# Tuning a nanobody interface against 6-carboxy-5,6,7,8-tetrahydropterin synthase

The target was 6-carboxy-5,6,7,8-tetrahydropterin synthase from the PVC group.

Target sequence: MKISKEFDWEMAHRLLDHESGCRNMHGHSYRMELEIEGEPDESGMIVDFDQVSKILRPLIAELDHSFLCDERDAVLIAFLREQDMKHKVVPFRTTVENLCTYFAGHLQTALAPISNVQGFSMRIYETARNSAVVDVKLREE

Starting nanobody, numbered sequentially rather than by an antibody scheme: DVQLQASGGGSVQAGGSLRLSCVASQNIFRNSVSGWYRQVPGSQRERVALIVGGFTNYAGSVEGRFTISRDNAKNSIYLQMNNLKPEDSAVYYCRAFTDDDYWGQGTQVTVSS

The predicted pose of the binder on its target:
Amino acid sequence: MKISKEFDWEMAHRLLDHESGCRNMHGHSYRMELEIEGEPDESGMIVDFDQVSKILRPLIAELDHSFLCDERDAVLIAFLREQDMKHKVVPFRTTVENLCTYFAGHLQTALAPISNVQGFSMRIYETARNSAVVDVKLREE
Amino acid sequence: DVQLQASGGGSVQAGGSLRLSCVASQNIFRNSVSGWYRQVPGSQRERVALIVGGFTNYAGSVEGRFTISRDNAKNSIYLQMNNLKPEDSAVYYCRAFTDDDYWGQGTQVTVSS
């Protein structure tokens, strides 16, 4: 059985070594589609939607109306600090693929103790038509 | 090599409104951190409002009174300034930041009590 939940946020970033013109500042309306697979427990739930929200919303709040900065982008980070603008520094290029992997890793860690959860699929859209997806299995078969 | 031209300044009484415009010689506002700064003689330039991607950022002293916007088709950003106060009097500069840092020449705003 599968359950689903959606999240969204506004975020800006840039890619330092991208040759196609993506090295300039970009802003996107990000949307996450999450599907969690498992078996309902004695309460009739795979997992409580509020529990999923408690895992992901703090991470999203750090990114919402914020800049996501590759740690190598010293110029951008210095600018944002001087301007007292909200930002988060990460050790990876800020592609939608890496962002999806980042969120999926946090969710995987949080859901691993929940024995009736089998896995999840996480899709993040950076535009209406462009997305990355990560599928995670939590249980061996 | 990119030129920014600020305009729309002037004199107004307290409680009044002004709209500042900044036109770029090239299409740079779409892909930059862009906005408005102001400077009173003897002080450092201070951030007023910035726009980037899909969101805006305001200094606390102007929030709710000033609105920044961008028109990519006209290579322009704007600052709508409502309910002006004497402490808003300054030279206003537009800026576009990417790998390079571009500034306009400034436009004077004077608010009389």
């Amino acid at each position: 059985m599968k359950i689903s939940k959606e999240f969204d946020w506004e975020m800006a970033h840039r890619l330092l070594d991208h040759e196609s013109g993506c090295r300039n500042m970009h802003g996107h309306s990000y949307r996450m589609e999450l599907e969690i697979e498992g078996e309902p427990d004695e309460s009739g739930m795979i997992v409580d939607f509020d529990q999923v929200s408690k895992i992901l919303r703090p991470l999203i709040a750090e990114l919402d109306h914020s800049f996501l900065c590759d740690e190598r982008d010293a110029v951008l980070i210095a600018f944002l600090r001087e301007q007292d603008m909200k930002h988060k520094v990460v050790p990876f290029r800020t592609t939608v693929e890496n962002l999806c992997t980042y969120f999926a890793g946090h969710l995987q860690t949080a859901l691993a103790p929940i024995s009736n959860v089998q896995g999840f699929s996480m899709r993040i859209y950076e535009t209406a038509r462009n997305s990355a997806v990560v599928d995670v299995k939590l249980r061996e078969e | 090599d990119v030129q920014l031209q600020a305009s729309g300044g002037g004199s107004v009484q307290a409680g009044g409104s002004l709209r500042l415009s900044c036109v770029a010689s090239q299409n740079i506002f779409r892909n930059s951190v862009s906005g408005w700064y102001r400077q009173v003689p003897g002080s450092q330039r201070e951030r007023v409002a910035l726009i980037v991607g899909g969101f805006t950022n305001y200094a606390g002293s102007v929030e709710g009174r000033f609105t920044i916007s961008r028109d990519n088709a006209k290579n322009s950003i704007y600052l709508q300034m409502n309910n002006l106060k004497p402490e808003d009097s300054a030279v206003y500069y537009c800026r576009a930041f990417t790998d390079d840092d571009y500034w306009g020449q400034g436009t004077q705003v004077t608010v009389s009590s």

Every structure, and every verdict on whether a change helped or hurt binding, came from computation rather than measurement.

## Hydrophobic side chains of the three CDRs

Step 1. Following V33I, the complex showed improved predicted binding. The starting nanobody had no reliable placement on the target, whereas the variant settled with Ile33 of CDR1 against the target's Met25, Phe67 and Phe79. Isoleucine keeps valine's branched base and adds one carbon, which probably let it fill this hydrophobic patch better. The variant became the reference, the best design so far and the basis for the next change.

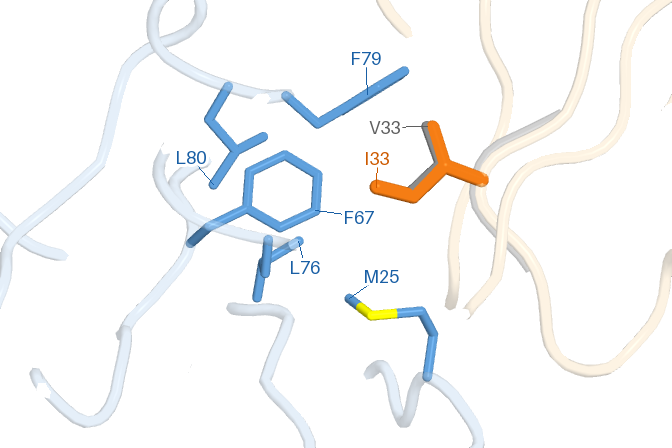
V33I beside target Met25, Phe67 and Phe79, with the old side chain in gray, the new one in orange and target residues in blue. Here and below, any dashes link polar atoms that lie close in one sampled model; the description keeps to bonds found in a majority of the models.

Step 2. Checked in silico, F97L looked like a severe downgrade. Phe97 in CDR3 had rested on target Phe79, and with leucine there the nanobody had no dependable pose. The smaller side chain presumably could not replace the broad contact between two aromatic rings, and Phe97 stayed.

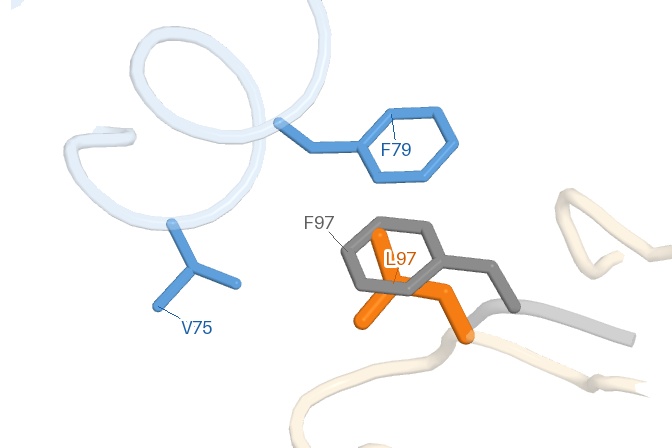
F97L beside target Val75 and Phe79.

Step 3. With V52I/F55V, the modelled hold on the target loosened greatly. In CDR2, Val52 had touched target Ala12, Met25 and Phe67, while Phe55 had covered target Met11, Ala12, His65 and Phe67. No convincing complex remained. Crowding at position 52 or lost reach at position 55 could each have been responsible, and both changes were dropped.

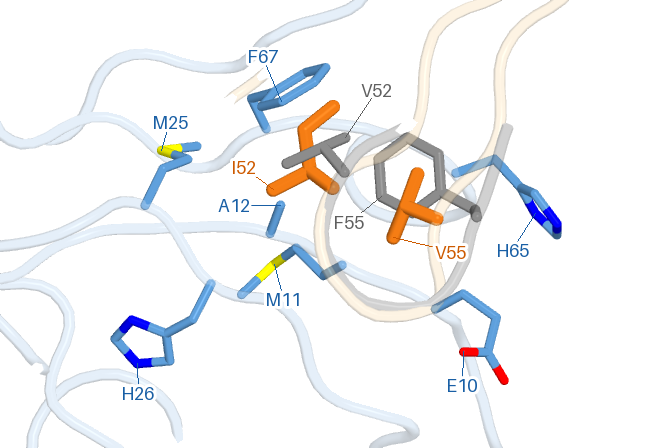
V52I/F55V among target Met11, Ala12, Met25, His65 and Phe67.

Step 4. F97W/T98Q was a heavy loser for predicted binding. In the reference, Phe97 lay against target Phe79 and Thr98 only grazed target Arg14. Enlarging both CDR3 neighbours left the nanobody without a credible placement, though the old contacts did not reveal why. The reference stood.

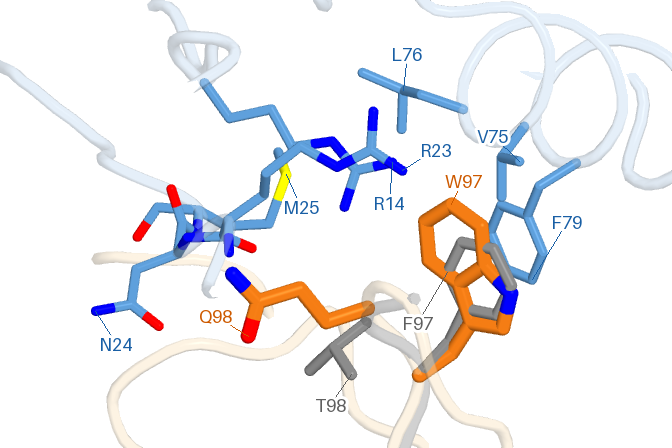
F97W/T98Q laid onto the earlier design's pose, near target Arg14, Val75, Leu76 and Phe79.

Step 5. Set against the reference, F55M/F97W was computed to bind better. Met55 kept the target partners of Phe55 and added Glu10, while Trp97 extended from target Phe79 to Val75 and Leu76 on the same helix. A flexible methionine may have followed the target's strand more closely, and the larger indole ring could span more of the helix.

Elsewhere, binder Arg47 met target Met85, binder Gly54 formed a backbone-to-backbone hydrogen bond with target Gly27, and binder Arg95 hydrogen-bonded to target Gln83, against which binder Tyr37 stopped packing. Both changes were carried forward, sharing the credit. Since tryptophan fitted here, the previous failure probably reflected T98Q or a need for Met55 alongside Trp97.

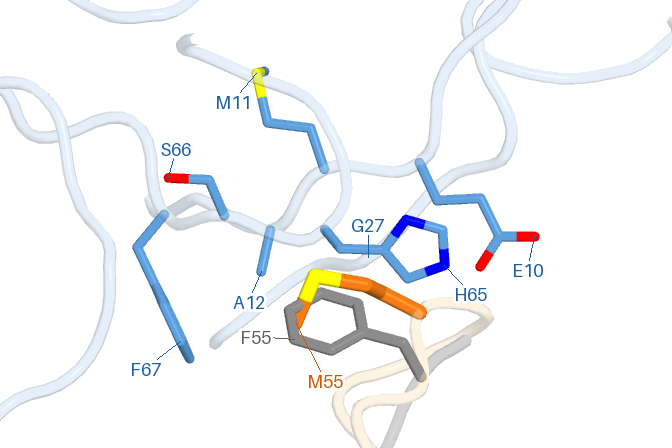
F55M beside target Glu10, Met11, Ala12, His65 and Phe67.

## CDR2 and its flanks

Step 6. Incorporating N57Q sharply reduced predicted affinity. Asn57 had made only glancing contact with target His65. Gln57 hydrogen-bonded to target Asn98 instead, with the nanobody in a different pose. The new bond therefore belonged to another binding arrangement and was no addition to the existing one. The change was set aside.

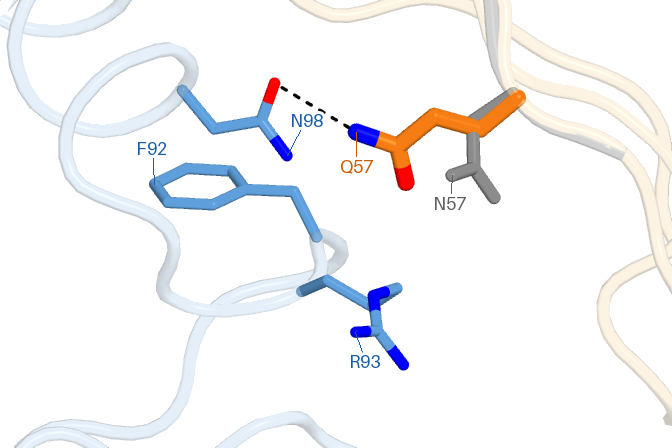
N57Q with the old binder laid onto the new pose, near target Phe92, Arg93 and Asn98.

Step 7. Following S34A/G54A, the modelled complex showed improved binding. Binder position 34 had no lasting target contact as either serine or alanine. Ala54 preserved the backbone hydrogen bond to target Gly27 and added packing against His28. Nearby, binder Val52 reached target His26, and both the backbone of binder Thr56 and binder Asn57 gained hydrogen bonds to target His65.

Alanine is less flexible than glycine, so it may have steadied CDR2 while offering a methyl group to the target. An indirect effect of S34A was also possible, and both changes entered the reference.

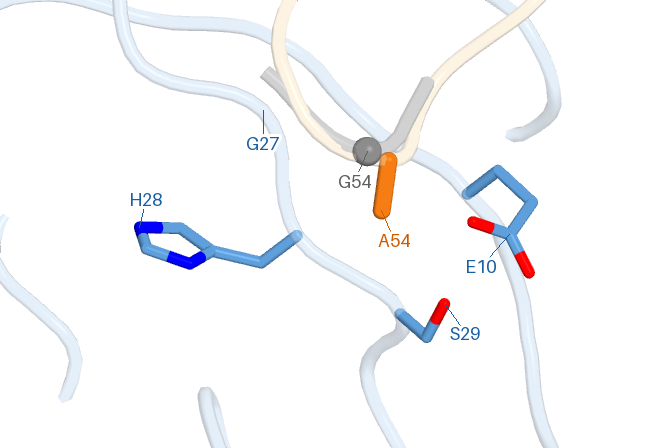
G54A beside target Glu10, Gly27, His28 and Ser29.

Step 8. In silico, S32D/L50V/V52I looked like a major downgrade. Ser32 had brushed target Met25, Leu50 had leaned on target Met85, and Val52 had nestled among target Ala12, Met25, His26 and Phe67. The variant had no trustworthy pose and was discarded. V52I had now appeared in two failures, hinting at little spare room there, although the new charge or the shorter side chain at position 50 could also have done the damage.

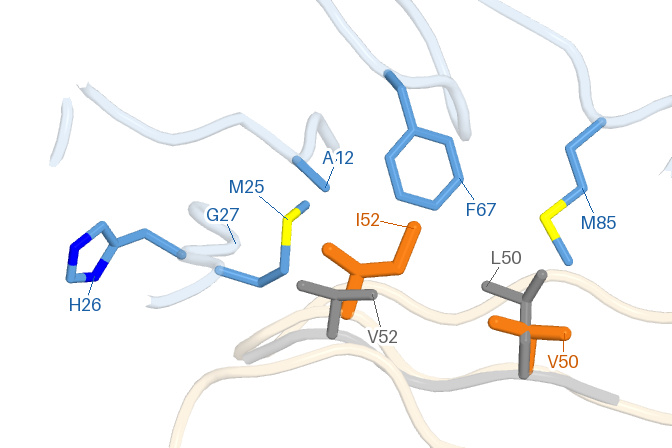
L50V/V52I laid onto the earlier design's pose, near target Ala12, Met25, Phe67 and Met85.

## CDR1 and the target loop around Met25

Step 9. With N31R/I33L/G53Q, the predicted grip on the target became far weaker. Asn31 had packed against target Asn24 and paired its backbone with that of target Met25. Ile33 had occupied its hydrophobic patch, and Gly53 had skimmed target Gly27. No clear binding mode survived. Long side chains at positions 31 and 53 may have obstructed the close approach of the backbones, or leucine may have fitted the patch poorly. None was kept.

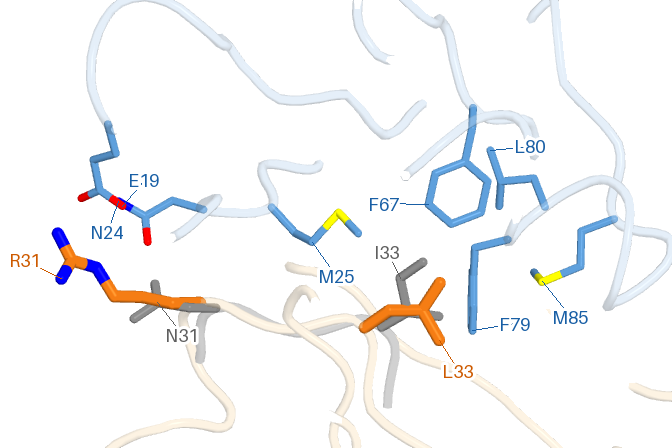
N31R/I33L beside target Asn24, Met25, Phe67 and Phe79.

Step 10. N31D/I33L/T56S counted as a loser for computed binding, by a wide margin. The prediction no longer settled on a complex, leaving no support for Asn31's contacts with the target loop, Ile33's packing or Thr56's backbone bond to target His65. I33L was shared with the previous step, which cast suspicion on leucine's different branching without isolating it. The reference was retained.

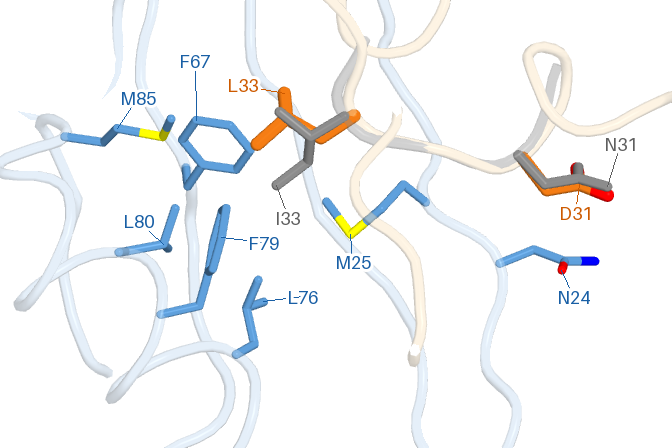
N31D/I33L laid onto the earlier design's pose, near target Asn24, Met25, Phe67 and Phe79.

Step 11. Compared with the reference, S32D/T56N was predicted to be far worse. Ser32 had scarcely reached target Met25, and Thr56 had bonded to target His65 through its backbone, yet the variant could not be placed reliably. Those contacts explained little. One possibility was that aspartate, present in step 8 too, was costly to strip of water beside a methionine. Neither change was adopted.

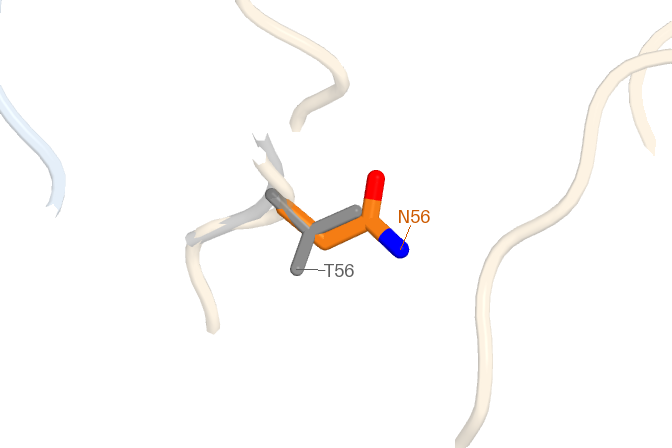
T56N laid onto the earlier design's pose, with no target residue close enough to be drawn.

Step 12. Incorporating N31K/A54G/W97F greatly reduced expected affinity. Two of the changes restored starting residues, removing the methyl group near target His28 and the indole that spanned target Val75, Leu76 and Phe79. The third replaced Asn31, the partner of target Asn24, with a long, charged lysine. The pose became uncertain, perhaps through the combined losses, and the reference stayed.

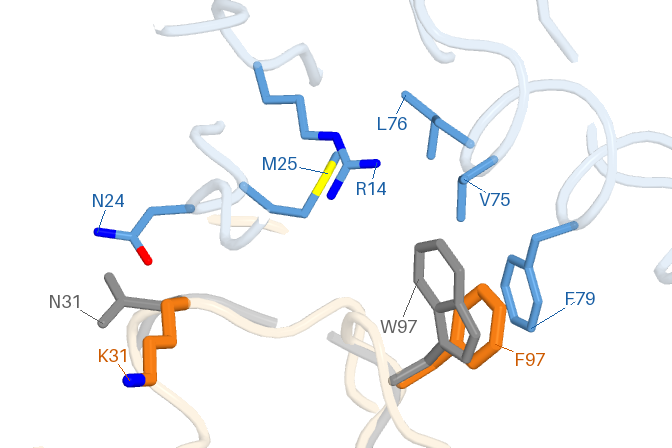
N31K/W97F laid onto the earlier design's pose, near target Asn24, Met25, Val75, Leu76 and Phe79.

## The polar rim

Step 13. Following R30E/N57Q/D99N, the complex showed better computed binding. Binder position 30 remained at the fringe of target Met25 despite its reversed charge. Gln57 kept Asn57's hydrogen bond to the backbone of target His65, and also bonded to and packed against target Lys86. Asp99 had formed a salt bridge with target Arg14 and touched Val75; Asn99 instead hydrogen-bonded to target Arg14 and Arg23 and lay against the latter.

Binder Ile33 also gained target Met85 and binder Met55 gained target Ser66, while binder Arg47 lost a hydrogen bond to the backbone of target Gln83. All three changes were carried forward. N57Q had failed alone in step 6, so its effect apparently depended on context, either its companions here or the alanines added in step 7.

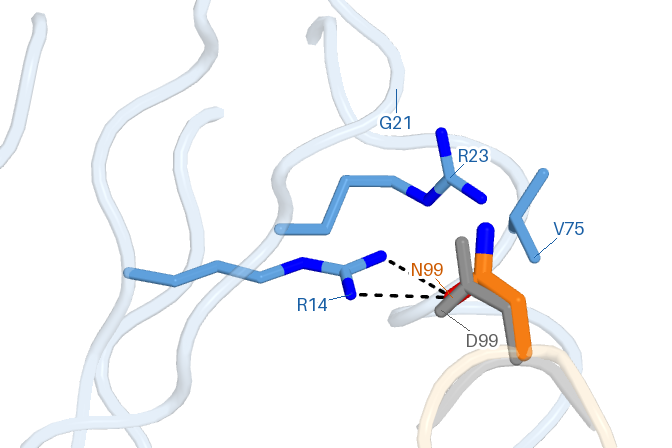
D99N beside target Arg14, Arg23 and Val75.

## The hydrophobic surface around target Phe67 and Phe79

Step 14. Tested computationally, S32V/I33M looked like a steep downgrade. Ser32 had been marginal, but Ile33 had been in contact with target Met25, Phe67, Phe79 and Met85. The variant found no well-defined pose and was rejected. Flexible methionine may have filled this patch less snugly than compact isoleucine, though Val32 could have shared the blame.

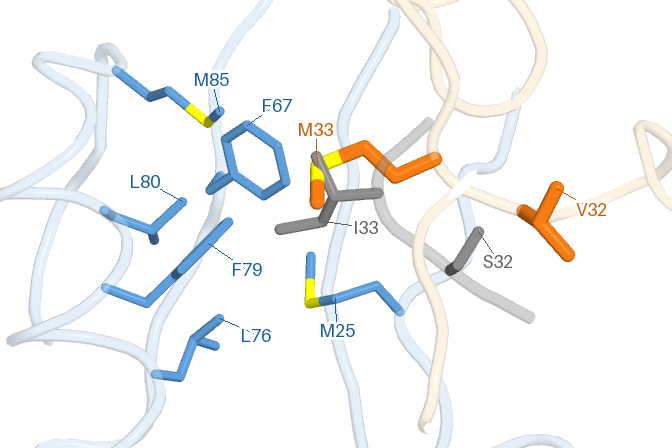
S32V/I33M beside target Met25, Phe67, Phe79 and Met85.

Step 15. With I33F/W97M/N99D, the modelled hold loosened drastically. The changes put a ring in Ile33's patch, took away the ring lying along the target helix, and restored a charge where Asn99 had bonded to target Arg14 and Arg23. No reliable complex emerged. Aspartate had been tolerated in earlier references, so the two hydrophobic swaps were the likelier causes. All three were dropped.

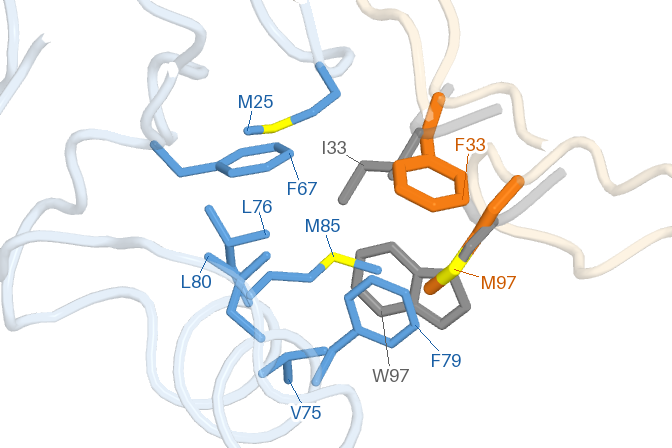
I33F/W97M among target Met25, Phe67, Val75, Leu76 and Phe79.

Step 16. W97L was a decisive loser for predicted binding. Trp97 had covered target Val75, Leu76 and Phe79, and leucine again left the nanobody without a convincing placement. Together with step 2, this single change suggested that hydrophobicity alone was insufficient and that the helix favored a broad aromatic face. Trp97 stayed.

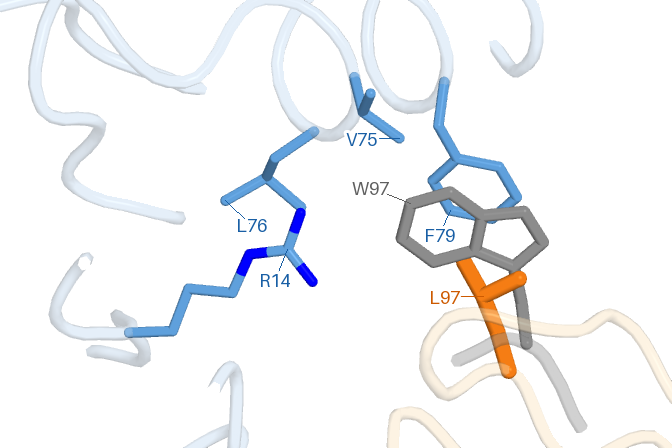
W97L beside target Val75, Leu76 and Phe79.

Step 17. Relative to the reference, I33W/A54K/T56D was computed to bind worse. The nanobody adopted another pose, in which Trp33 lay against target Pro91, Phe92, Asn98 and Thr101, away from Ile33's partners. Ala54 had bonded to target Gly27 and touched His28 and Ser29, and Thr56 had lightly contacted target His65, but neither charged replacement made a persistent contact. The original site probably could not accommodate the added bulk or charge, and the variant was not kept.

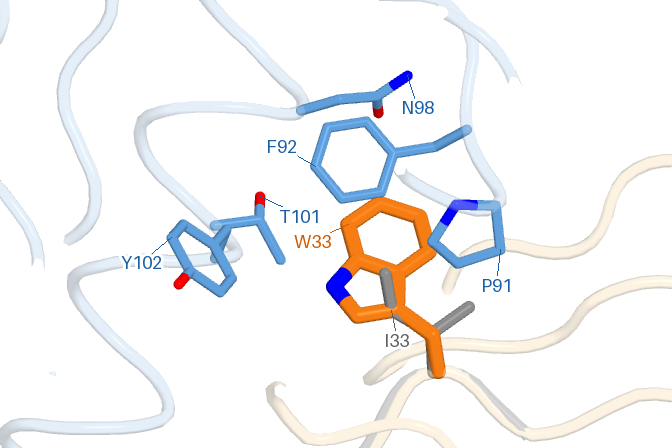
I33W with the old binder laid onto the new pose, near target Pro91, Phe92, Asn98 and Thr101.

Step 18. Incorporating L50I boosted predicted affinity. Leu50 and Ile50 both packed against target Phe67 and Met85, so the contact partners did not explain the gain. Moving the branch closer to the backbone may have improved the fit or steadied the binder's strand. The change was kept.

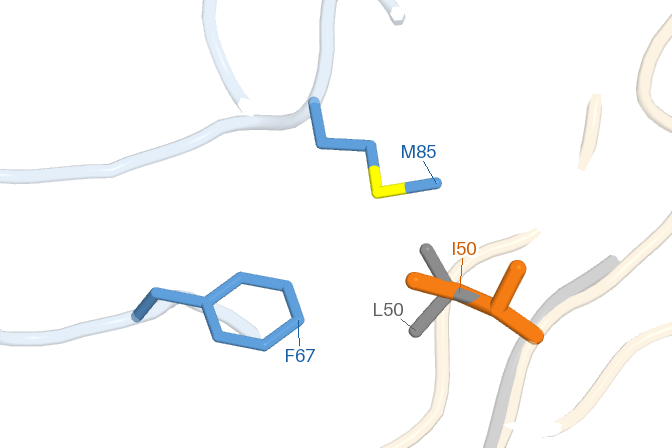
L50I beside target Phe67 and Met85.

## The interface as a whole

The best design came from step 18 and combined R30E/V33I/S34A/L50I/G54A/F55M/N57Q/F97W/D99N. It was predicted to bind far better than the start, with a confidently modelled interface.

Final sequence: DVQLQASGGGSVQAGGSLRLSCVASQNIFENSIAGWYRQVPGSQRERVAIIVGAMTQYAGSVEGRFTISRDNAKNSIYLQMNNLKPEDSAVYYCRAWTNDDYWGQGTQVTVSS

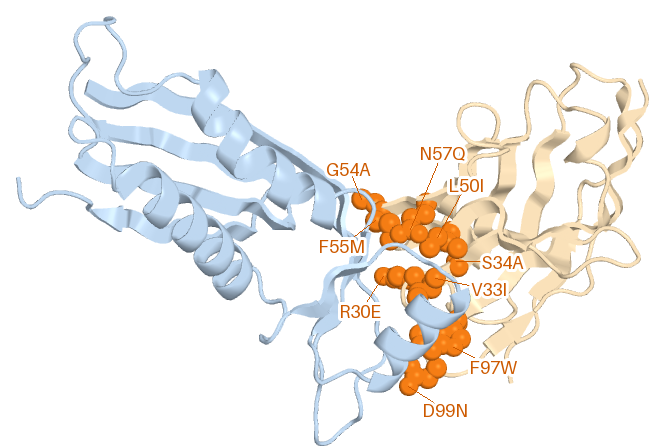
The whole final complex, with the target in pale blue, the binder in pale orange and side chains that differ from the start as orange spheres.

The predictions favored a closely fitted hydrophobic centre, with binder Ile33, Ile50 and Val52 gathered around target Phe67, Met25 and Met85. Beside it, they favored an aromatic residue at binder position 97, tryptophan in the best design, on the helix carrying target Phe79. Binder Met55 supplied a long, flexible side chain along target Glu10 to Ala12.

Around this centre, the favored design kept compact residues where backbones paired: Asn31 with target Met25, and Ala54 with target Gly27. Polar side chains completed the rim, with Gln57 bonding to the backbones of target His65 and Lys86, Asn99 to target Arg14, Tyr37 and Arg95 to target Gln83, and Arg47 to the backbone of target Asp84.

The clearest things to avoid in the binder were leucine at position 97 and the shorter valine at 33. The predictions also disfavored designs with leucine, methionine or an aromatic ring at 33, isoleucine at 52, or a charge at 31, 32 or 54, although those changes were only ever tried alongside others.